# Mutating a nanobody against a Sphingomonas PqqD family protein

The target is a PqqD family protein from Sphingomonas.

Target sequence: MTDTLWQRTDKWVGTEVEDSFVMINLETGTYLTLNATANAVWDVLETPQTQDAVEAALLARFDVMPTDCTTAVTSLLAKMHDMKIAGPV

Starting nanobody, numbered sequentially along the chain: QVQLVETGGGLVQPGGSLRLSCTASGFTYKYYLDHWVRQAPGKGLEWLSSIGSYNGRTSYADSVKGRFTISRDNAKNTLYLQMNSLQPDDTAVYFCAREPLFSDLEATIYWGQGTQVTVSS

Backbone model:
């Protein structure tokens, strides 16, 4: 059970509006503008991915220390799960 | 209170050089991207360059690659843009911006007030 796969849900839809990525929750009508790191995670999770794969994609794109990336991705995935943006499959 | 202040703009002849500075204060995030962005008269914003806060990884728009160099002095908390081979089309208001990374889901970008660069004979 160490290789949990994560994937974005169909509860949210997103699109670029000018220079921002805006997401809408289809059940509640809530709006959310994703920052660069959250947008990158959303993109990676179009297909099922382990947390390690998400971290690798972020480390390739962003200038951050690997251990801090692990901590941040753990927190970000938990928040995305709580908001039904992404979850284990 | 986060504050970004640009300086170093002015009038320069075509082919000349300028170095812009952006001094930051009140910012507490460990990871962020610093950006230079410009707005020519009657035009939209154009992203030019970015630099990361950790290893200083840089990126450039094709329109300025080879002519502009982004850098940072961490001791002075100051971002720089060295601009060489300036052309009249580089005339614009230049902004620095700072974007926290890994802070939350939602976008937050801090902007400076801008500094005018005019390239003219």
């Amino acid at each position: 059970m160490t290789d949990t796969l994560w994937q974005r849900t169909d509860k949210w839809v997103g699109t670029e509006v000018e220079d921002s990525f805006v997401m809408i929750n289809l059940e509640t009508g809530t709006y959310l503008t994703l920052n660069a790191t959250a947008n990158a995670v959303w993109d990676v999770l179009e297909t099922p991915q382990t947390q390690d794969a998400v971290e690798a994609a972020l480390l390739a794109r962003f200038d951050v220390m690997p251990t801090d990336c692990t901590t941040a991705v753990t927190s970000l995935l938990a928040k995305m799960h709580d908001m039904k943006i992404a979850g284990p499959v | 209170q986060v504050q970004l202040v640009e300086t170093g703009g002015g009038l320069v002849q075509p082919g000349g050089s300028l170095r812009l500075s952006c001094t930051a204060s009140g910012f507490t995030y460990k990871y962020y991207l610093d950006h230079w962005v410009r707005q020519a008269p009657g035009k939209g914003l154009e992203w030019l360059s970015s630099i990361g806060s950790y290893n200083g990884r840089t990126s450039y728009a094709d329109s300025v690659k080879g002519r502009f160099t982004i850098s940072r002095d961490n001791a002075k908390n100051t971002l720089y843009l060295q601009m060489n081979s300036l052309q009249p089309d580089d005339t614009a208001v230049y902004f620095c911006a700072r974007e926290p990374l890994f802070s939350d889901l939602e976008a937050t970008i801090y902007w400076g007030q801008g500094t005018q660069v005019t390239v003219s004979s």

Every structure and binding outcome here is computed, and none is measured.

## The CDR3 and CDR2 loops

Q: Round 1 makes Leu105Ser and Ala107Thr in CDR3 of the starting binder, the initial reference. Leu105 rests on target Lys79 and Met80, and Ala107 on target Asn35. Their backbones hydrogen-bond to target Asn35 and Thr33, respectively. Does predicted binding get worse or better?

A: Worse, most likely. No reliable complex emerges. Losing leucine's nonpolar bulk may be responsible, but the mutations cannot be separated.

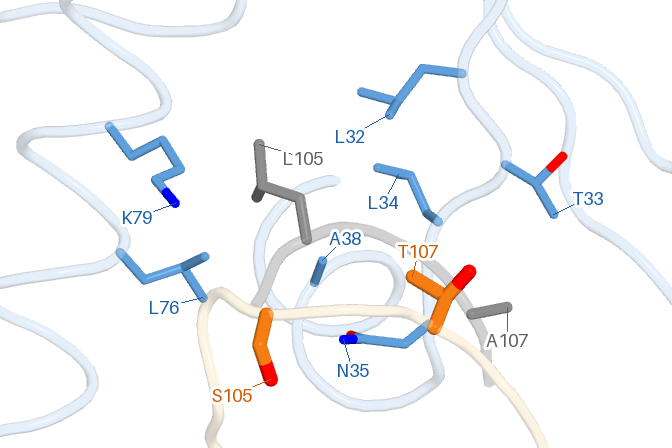
Leu105Ser and Ala107Thr are overlaid on the earlier pose near target Thr33, Asn35 and Lys79, with old side chains gray, new ones orange and target residues blue. Only one of the repeated predictions is pictured each time, with dashes for its possible hydrogen bonds; the description keeps to bonds found in a majority of the models.

Q: Round 2 makes Gly52Ser in CDR2, where the glycine grazes target Asp63. Could this cost the binder some grip?

A: No, the predicted grip stays as before. Ser52 finds no lasting contact. Nearby backbone hydrogen bonds to target Asp63 disappear, perhaps offset by binder Phe102 gaining contacts with target Thr37 and Phe62. The reference stands.

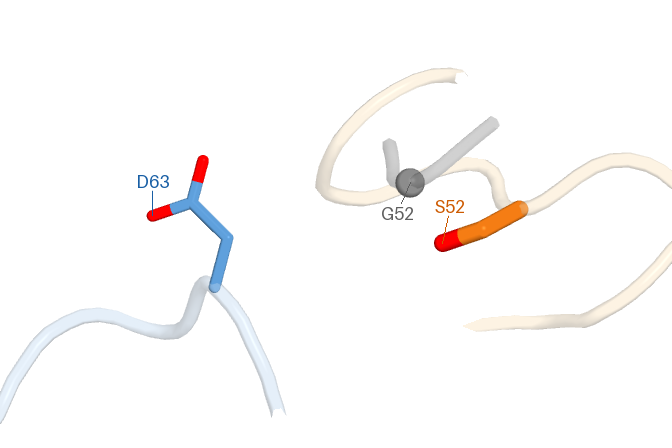
Gly52Ser is shown beside target Asp63.

Q: Round 3 makes Asp104Ser in CDR3, where the backbone hydrogen-bonds to target Asn35. I need a binder at least as good as the reference. Does this clear that bar?

A: Yes, it is predicted to match the reference, though it does not replace it. Serine keeps the backbone bond, suggesting that the charge is dispensable.

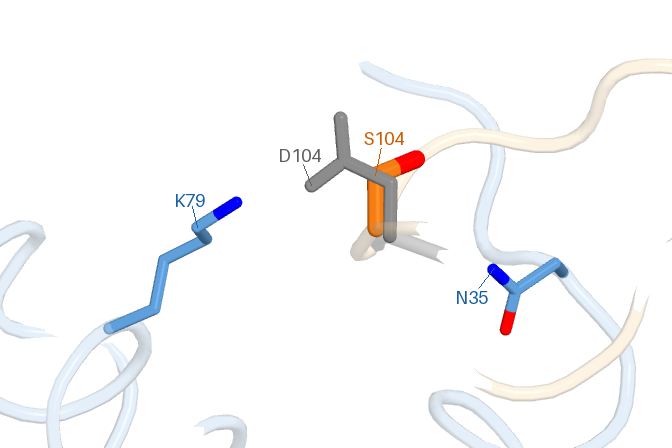
Asp104Ser is shown with target Asn35 and Lys79.

Q: Round 4 makes Leu105Trp, enlarging the side chain that lies against target Lys79 and Met80. Is binding expected to get worse or better?

A: Worse, most likely, with no dependable pose to inspect. Together with round 1, this suggests a site suited to a medium-sized nonpolar side chain.

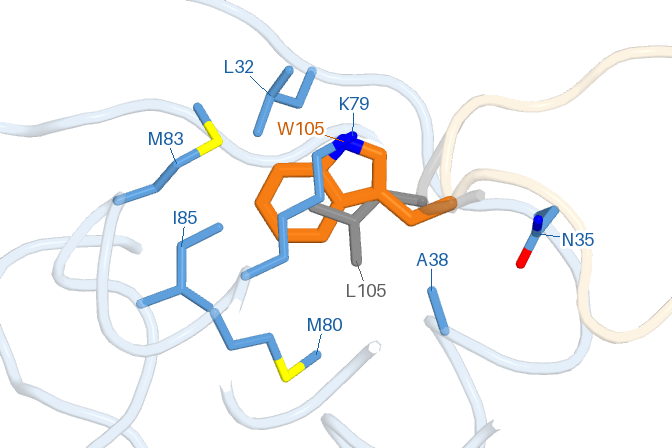
Leu105Trp is shown with target Lys79, Met80, Met83 and Ile85.

Q: Round 5 pairs Ser103Val with Asp104Ser. Binder Ser103 only brushes target Asn35, to which the Asp104 backbone bonds. Could the pair loosen the grip?

A: No, the modelled grip is about the same, and neither mutation is kept. Ser104 preserves the bond and Val103 makes no stable contact, so its added nonpolar surface apparently goes unused.

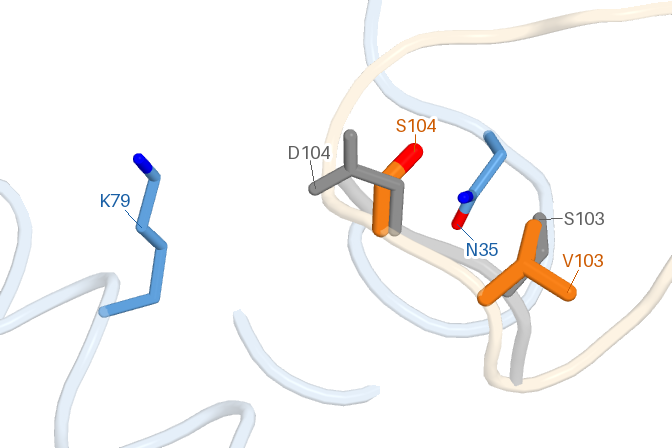
Ser103Val and Asp104Ser appear with target Asn35 and Lys79.

## CDR1 and the CDR3 backbone

Q: Round 6 makes Tyr31Gln in CDR1. The tyrosine lies against target Val64 and Asp68, hydrogen-bonding to Asp68 and the Met65 backbone. Is the variant at least as good as the reference?

A: Yes, it is a predicted match, but is not adopted. Gln31 retains the Val64 contact and Asp68 bond, which may suffice even though binder Lys30 loses its salt bridge to target Asp68.

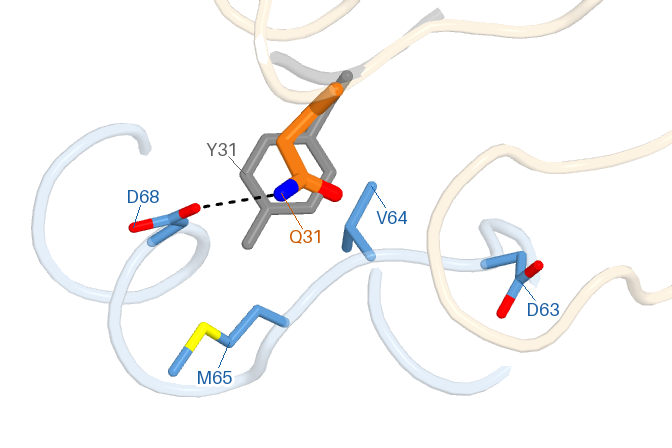
Tyr31Gln is shown with target Val64, Met65 and Asp68.

Q: Round 7 makes Ala107Ser. The alanine touches target Asn35 and pairs backbones with target Thr33. Does predicted binding get worse or better?

A: Most likely neither, so alanine stays. Serine keeps both interactions and also rests against Thr33. It is probably small enough to leave the backbone pairing undisturbed.

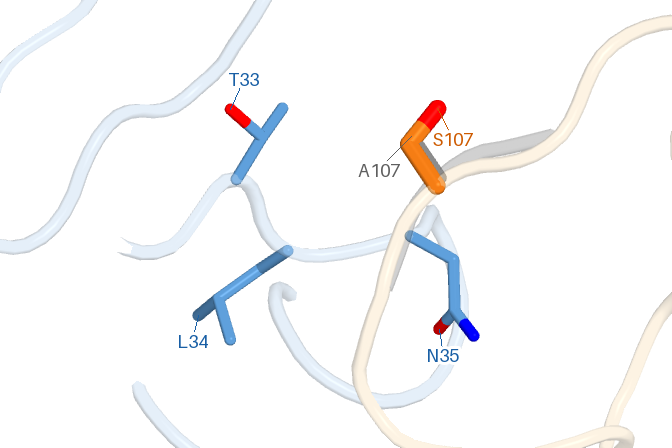
Ala107Ser appears beside target Thr33, Leu34 and Asn35.

Q: Round 8 makes Ser103Pro, replacing the CDR3 serine that skims target Asn35. Could this cost some grip?

A: No, the predicted grip tightens, and Pro103 joins the reference. It lightly touches target Ala72 and Leu76. Binder Phe102 gains a backbone bond to target Thr37, while Leu105 gains contact with target Leu34 and loses a bond to Asn35. Proline restricts backbone rotation, so it may hold the loop in a fitting shape.

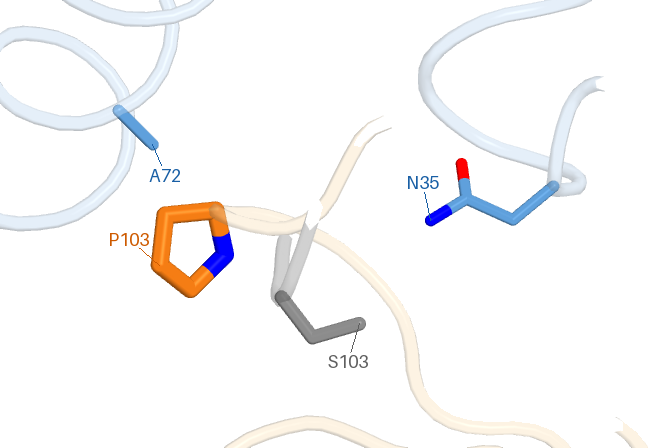
Ser103Pro is shown with target Asn35 and Ala72.

Q: Round 9 combines Asp104Ser and Ala107Pro, at positions whose backbones bond to target Asn35 and Thr33, respectively. Does the variant reach the new reference's standard?

A: No, it is predicted to fall far short, with no trustworthy pose. Proline has no backbone amide hydrogen to donate, making it the likelier cause, although this round does not isolate it.

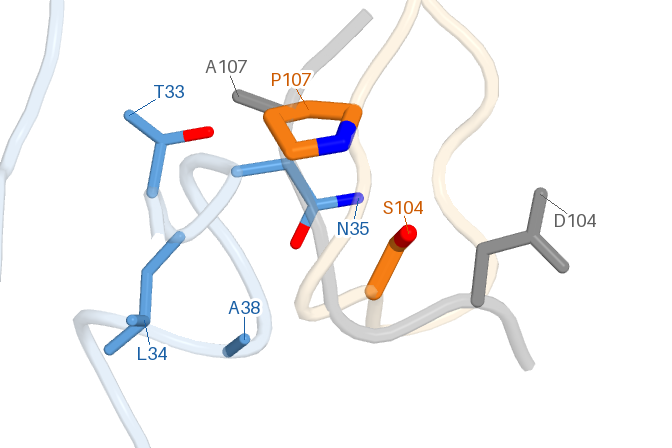
Asp104Ser and Ala107Pro appear with target Thr33, Leu34, Asn35 and Ala38.

## Around target Asp63 and Asn35

Q: Round 10 makes Asn55Gln in CDR2, where the backbone hydrogen-bonds to target Asp63. Does computed binding get worse or better?

A: Better, most likely, and Gln55 is carried forward. The longer amide residue keeps the same backbone bond, while binder Leu105 loses contact with target Lys79. These contacts do not explain the gain.

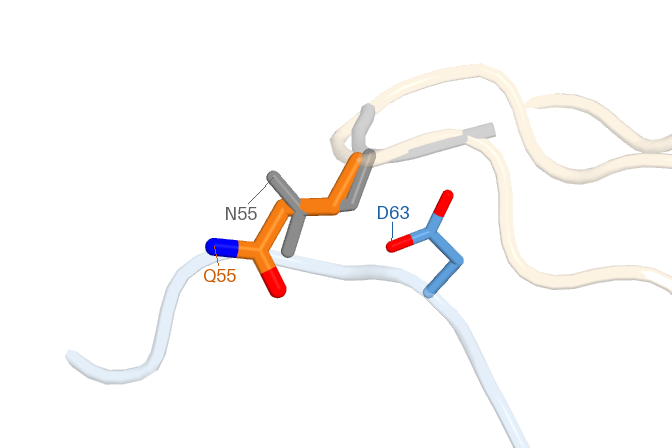
Asn55Gln is shown beside target Asp63.

Q: Round 11 makes Tyr54Leu in CDR2. The tyrosine covers target Asp63, Val64 and Met65, and its backbone bonds to Asp63. Could the swap weaken the binder's hold?

A: Yes, the predicted hold loosens. Leucine keeps those contacts, but binder Arg57 loses its backbone bond to target Asp63 and Leu101 leaves target Phe62, while new contacts form elsewhere. The flat aromatic ring may seat the loops better than a branched chain.

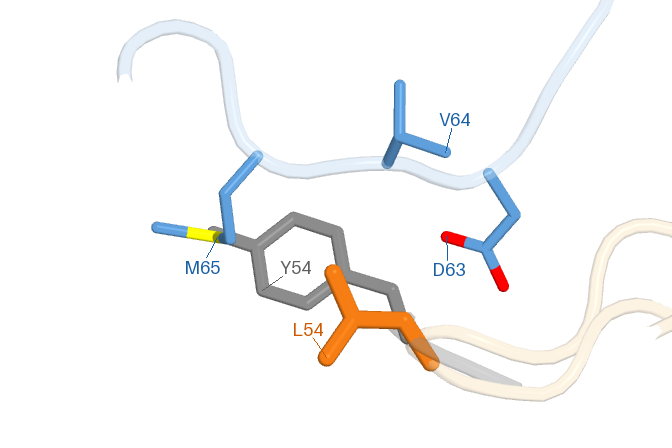
Tyr54Leu appears with target Asp63, Val64 and Met65.

Q: Round 12 makes Gln55Lys and Pro103Asp. The old residues form backbone bonds to target Asp63 and Lys79, respectively. Does this pair at least equal the reference?

A: No, it falls short in the prediction. Lys55 keeps its bond, the Asp103 backbone bonds to target Asn35 instead, and binder Leu105 loses target Leu32 and Leu34. Giving up proline's rigidity could explain this, but lysine may contribute.

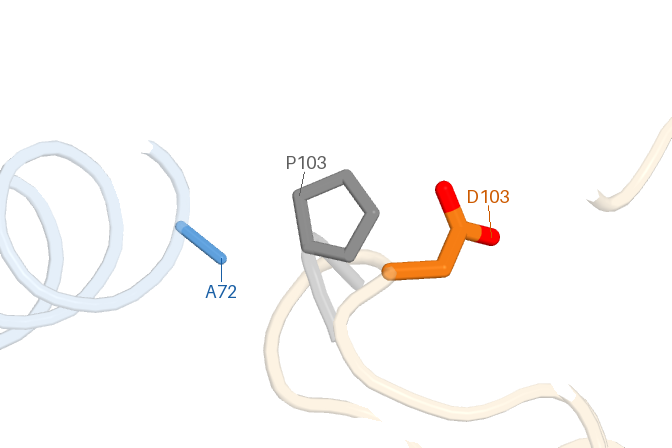
Pro103Asp is shown with target Ala72.

Q: Round 13 makes Glu106Thr in CDR3, where the glutamate now only grazes target Leu32, Thr33 and Asn35. Is predicted binding worse or better?

A: Worse, most likely. Threonine grazes the same residues plus target Leu34, and binder Leu105 gains contact with target Ala38. The contacts offer no clear reason for the decline.

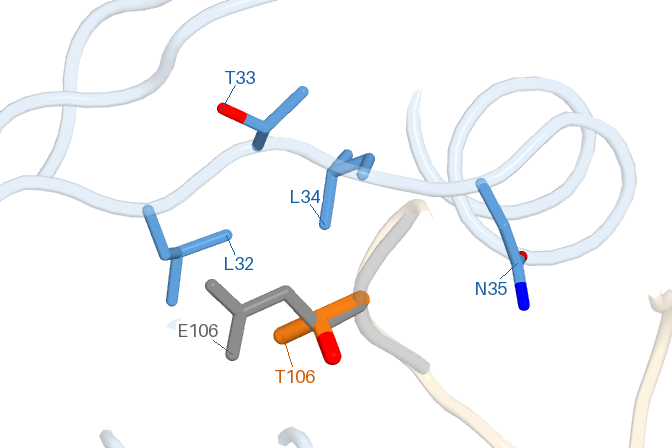
Glu106Thr appears alongside target Leu32 through Asn35.

## CDR1 and CDR3 across the target surface

Q: Round 14 combines Tyr31Phe with Leu101Phe in CDR3. Tyr31 touches target Val64 and bonds to Met65 and Asp68, while Leu101 sits against target Thr37 and Phe62. Could these mutations cost some grip?

A: Yes, the modelled grip loosens greatly. Both positions keep their packing partners, but Phe31 lacks tyrosine's hydrogen bonds, and binder Phe102 loses its bond to target Thr37 and contact with Cys69. A ring at 101 may crowd its neighbour, though neither mutation is tested alone.

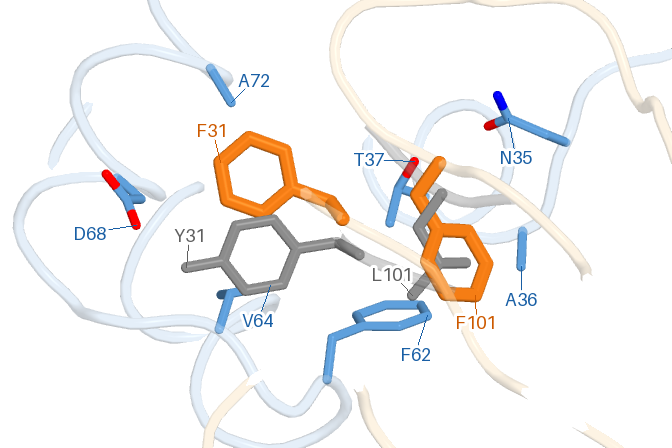
Tyr31Phe and Leu101Phe appear with target Thr37, Phe62, Val64 and Asp68.

Q: Round 15 makes Ala107Pro alone. The alanine touches target Thr33 and Asn35 and pairs backbones with Thr33. Does the variant clear the bar set by the reference?

A: No, it is predicted to fall short. Proline lies against target Thr33, Leu34 and Asn35, but the backbone bond is gone. Serine kept that bond and was tolerated, which points to the missing amide hydrogen.

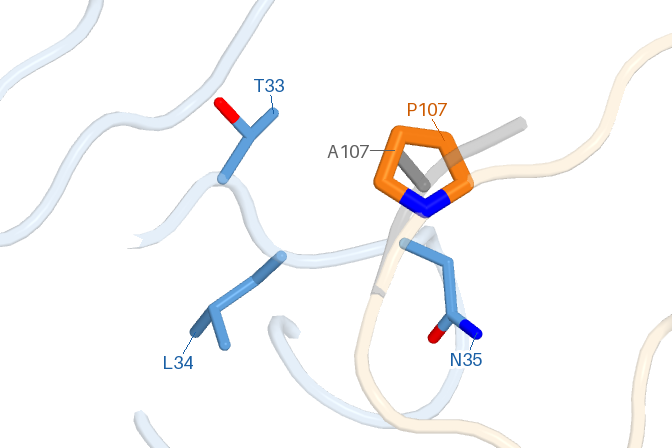
Ala107Pro is shown with target Thr33, Leu34 and Asn35.

Q: Round 16 makes Tyr31Phe and Leu33Ile in CDR1. Tyr31 touches target Val64 and bonds to Met65 and Asp68, whereas binder Leu33 has no consistent contact. Does predicted binding get worse or better?

A: Better, most likely, and both mutations enter the reference. Phe31 gives up the hydrogen bonds but reaches target Ala72 as well as Val64 and Asp68. Ile33 brushes target Phe62, and binder Tyr54 and Phe102 add contacts with target Pro66 and Val73, respectively. Broader nonpolar packing is a plausible reason, with neither mutation creditable alone.

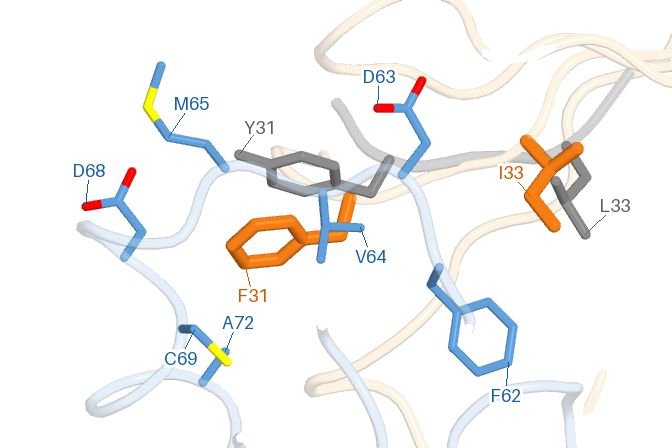
Tyr31Phe and Leu33Ile appear with target Phe62, Val64, Asp68 and Ala72.

Q: Round 17 makes Pro103Leu. The proline now rests on target Ala72, with a backbone bond to target Lys79. Could the grip suffer?

A: Yes, the predicted grip loosens sharply. Leu103 holds no lasting contact, and binder Phe31 and Phe102 lose target Ala72 and Val73, respectively. Proline's value seems to lie in shaping the loop, which nonpolar bulk cannot replace.

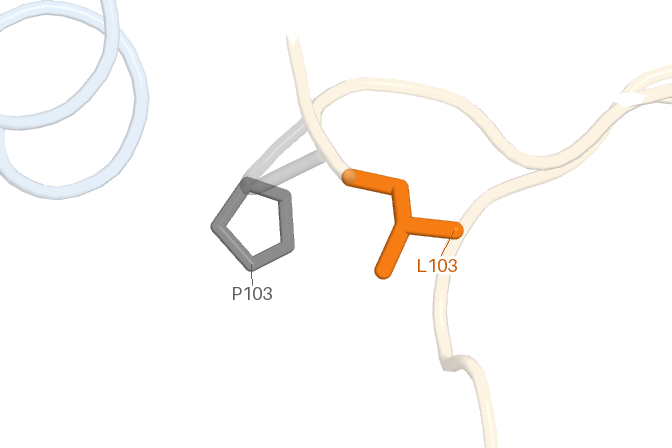
Pro103Leu is shown with the old binder laid onto the new pose and no target residue near enough to draw.

Q: Round 18 makes Phe31Lys, replacing the ring that lies against target Val64, Asp68 and Ala72. Is this variant at least as good as the reference?

A: No, it is computed to fall far short. Lys31 retains only the Asp68 contact, and binder Lys30 loses its salt bridge to that residue. Tyrosine, glutamine and phenylalanine all reach target Val64, so covering it may matter more than adding a complementary charge.

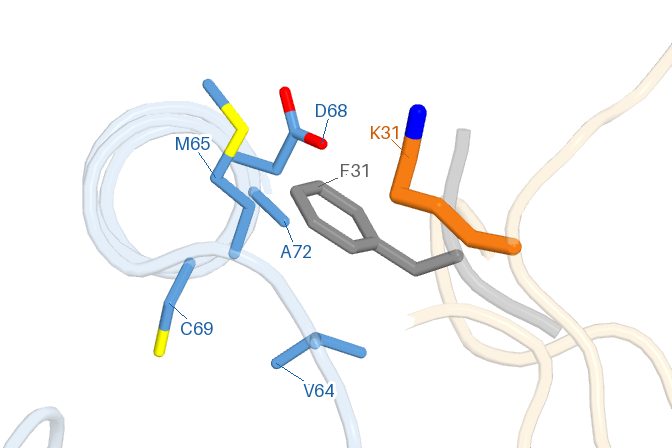
Phe31Lys is shown with target Val64, Asp68 and Ala72.

Q: Round 19 makes Leu101Lys, where the leucine nestles against target Thr37 and Phe62. Is binding expected to get worse or better?

A: Far worse, most likely. No convincing pose emerges, so the new contacts are unknown. Burying a charge against this largely nonpolar patch is probably costly.

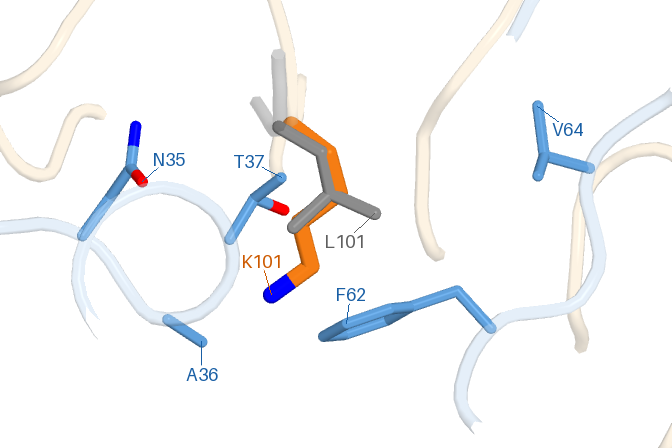
Leu101Lys appears with target Thr37, Phe62 and Val64.

## The whole interface

The best design carries Tyr31Phe, Leu33Ile, Asn55Gln and Ser103Pro. It is predicted to bind far better than the starting nanobody, with moderate confidence in the modelled interface.

Final sequence: QVQLVETGGGLVQPGGSLRLSCTASGFTYKFYIDHWVRQAPGKGLEWLSSIGSYQGRTSYADSVKGRFTISRDNAKNTLYLQMNSLQPDDTAVYFCAREPLFPDLEATIYWGQGTQVTVSS

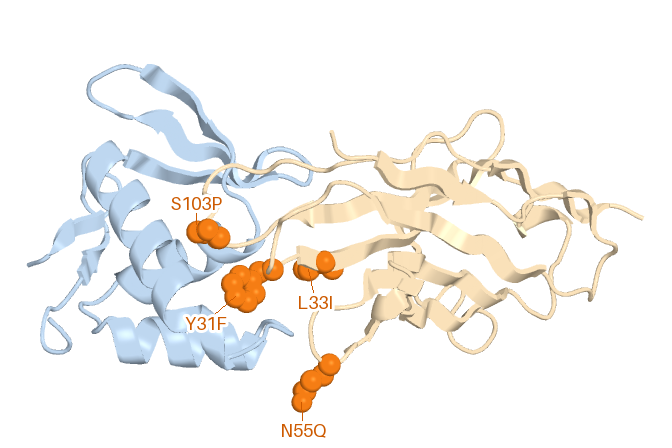
The final complex shows the target in pale blue, the binder in pale orange and the side chains that differ from the start as orange spheres.

The predictions favor a nonpolar CDR3 with a constrained shape. Binder Leu101 meets target Thr37 and Phe62, and Phe102 sits among target Leu58, Val64, Cys69, Ala72, Val73 and Leu76. Binder Pro103 probably sets the loop, and Leu105 fits against target Leu34, Leu76 and Ile85. Binder positions 104 and 107 bond through their backbones to target Asn35 and Thr33, and each tolerates serine.

In CDR1, the predictions favor Phe31 together with Ile33, with Lys30 bridging to target Asp68. In CDR2, they favor aromatic Tyr54 and glutamine at 55, with the backbone from 54 to 57 bonding to target Asp63.

They argue against lysine at binder positions 31 or 101, tryptophan at 105, proline at 107, threonine at 106, and leucine at 54 or 103. Phenylalanine at 101, aspartate at 103 and serine at 105 are also suspect, though each appears only alongside another mutation.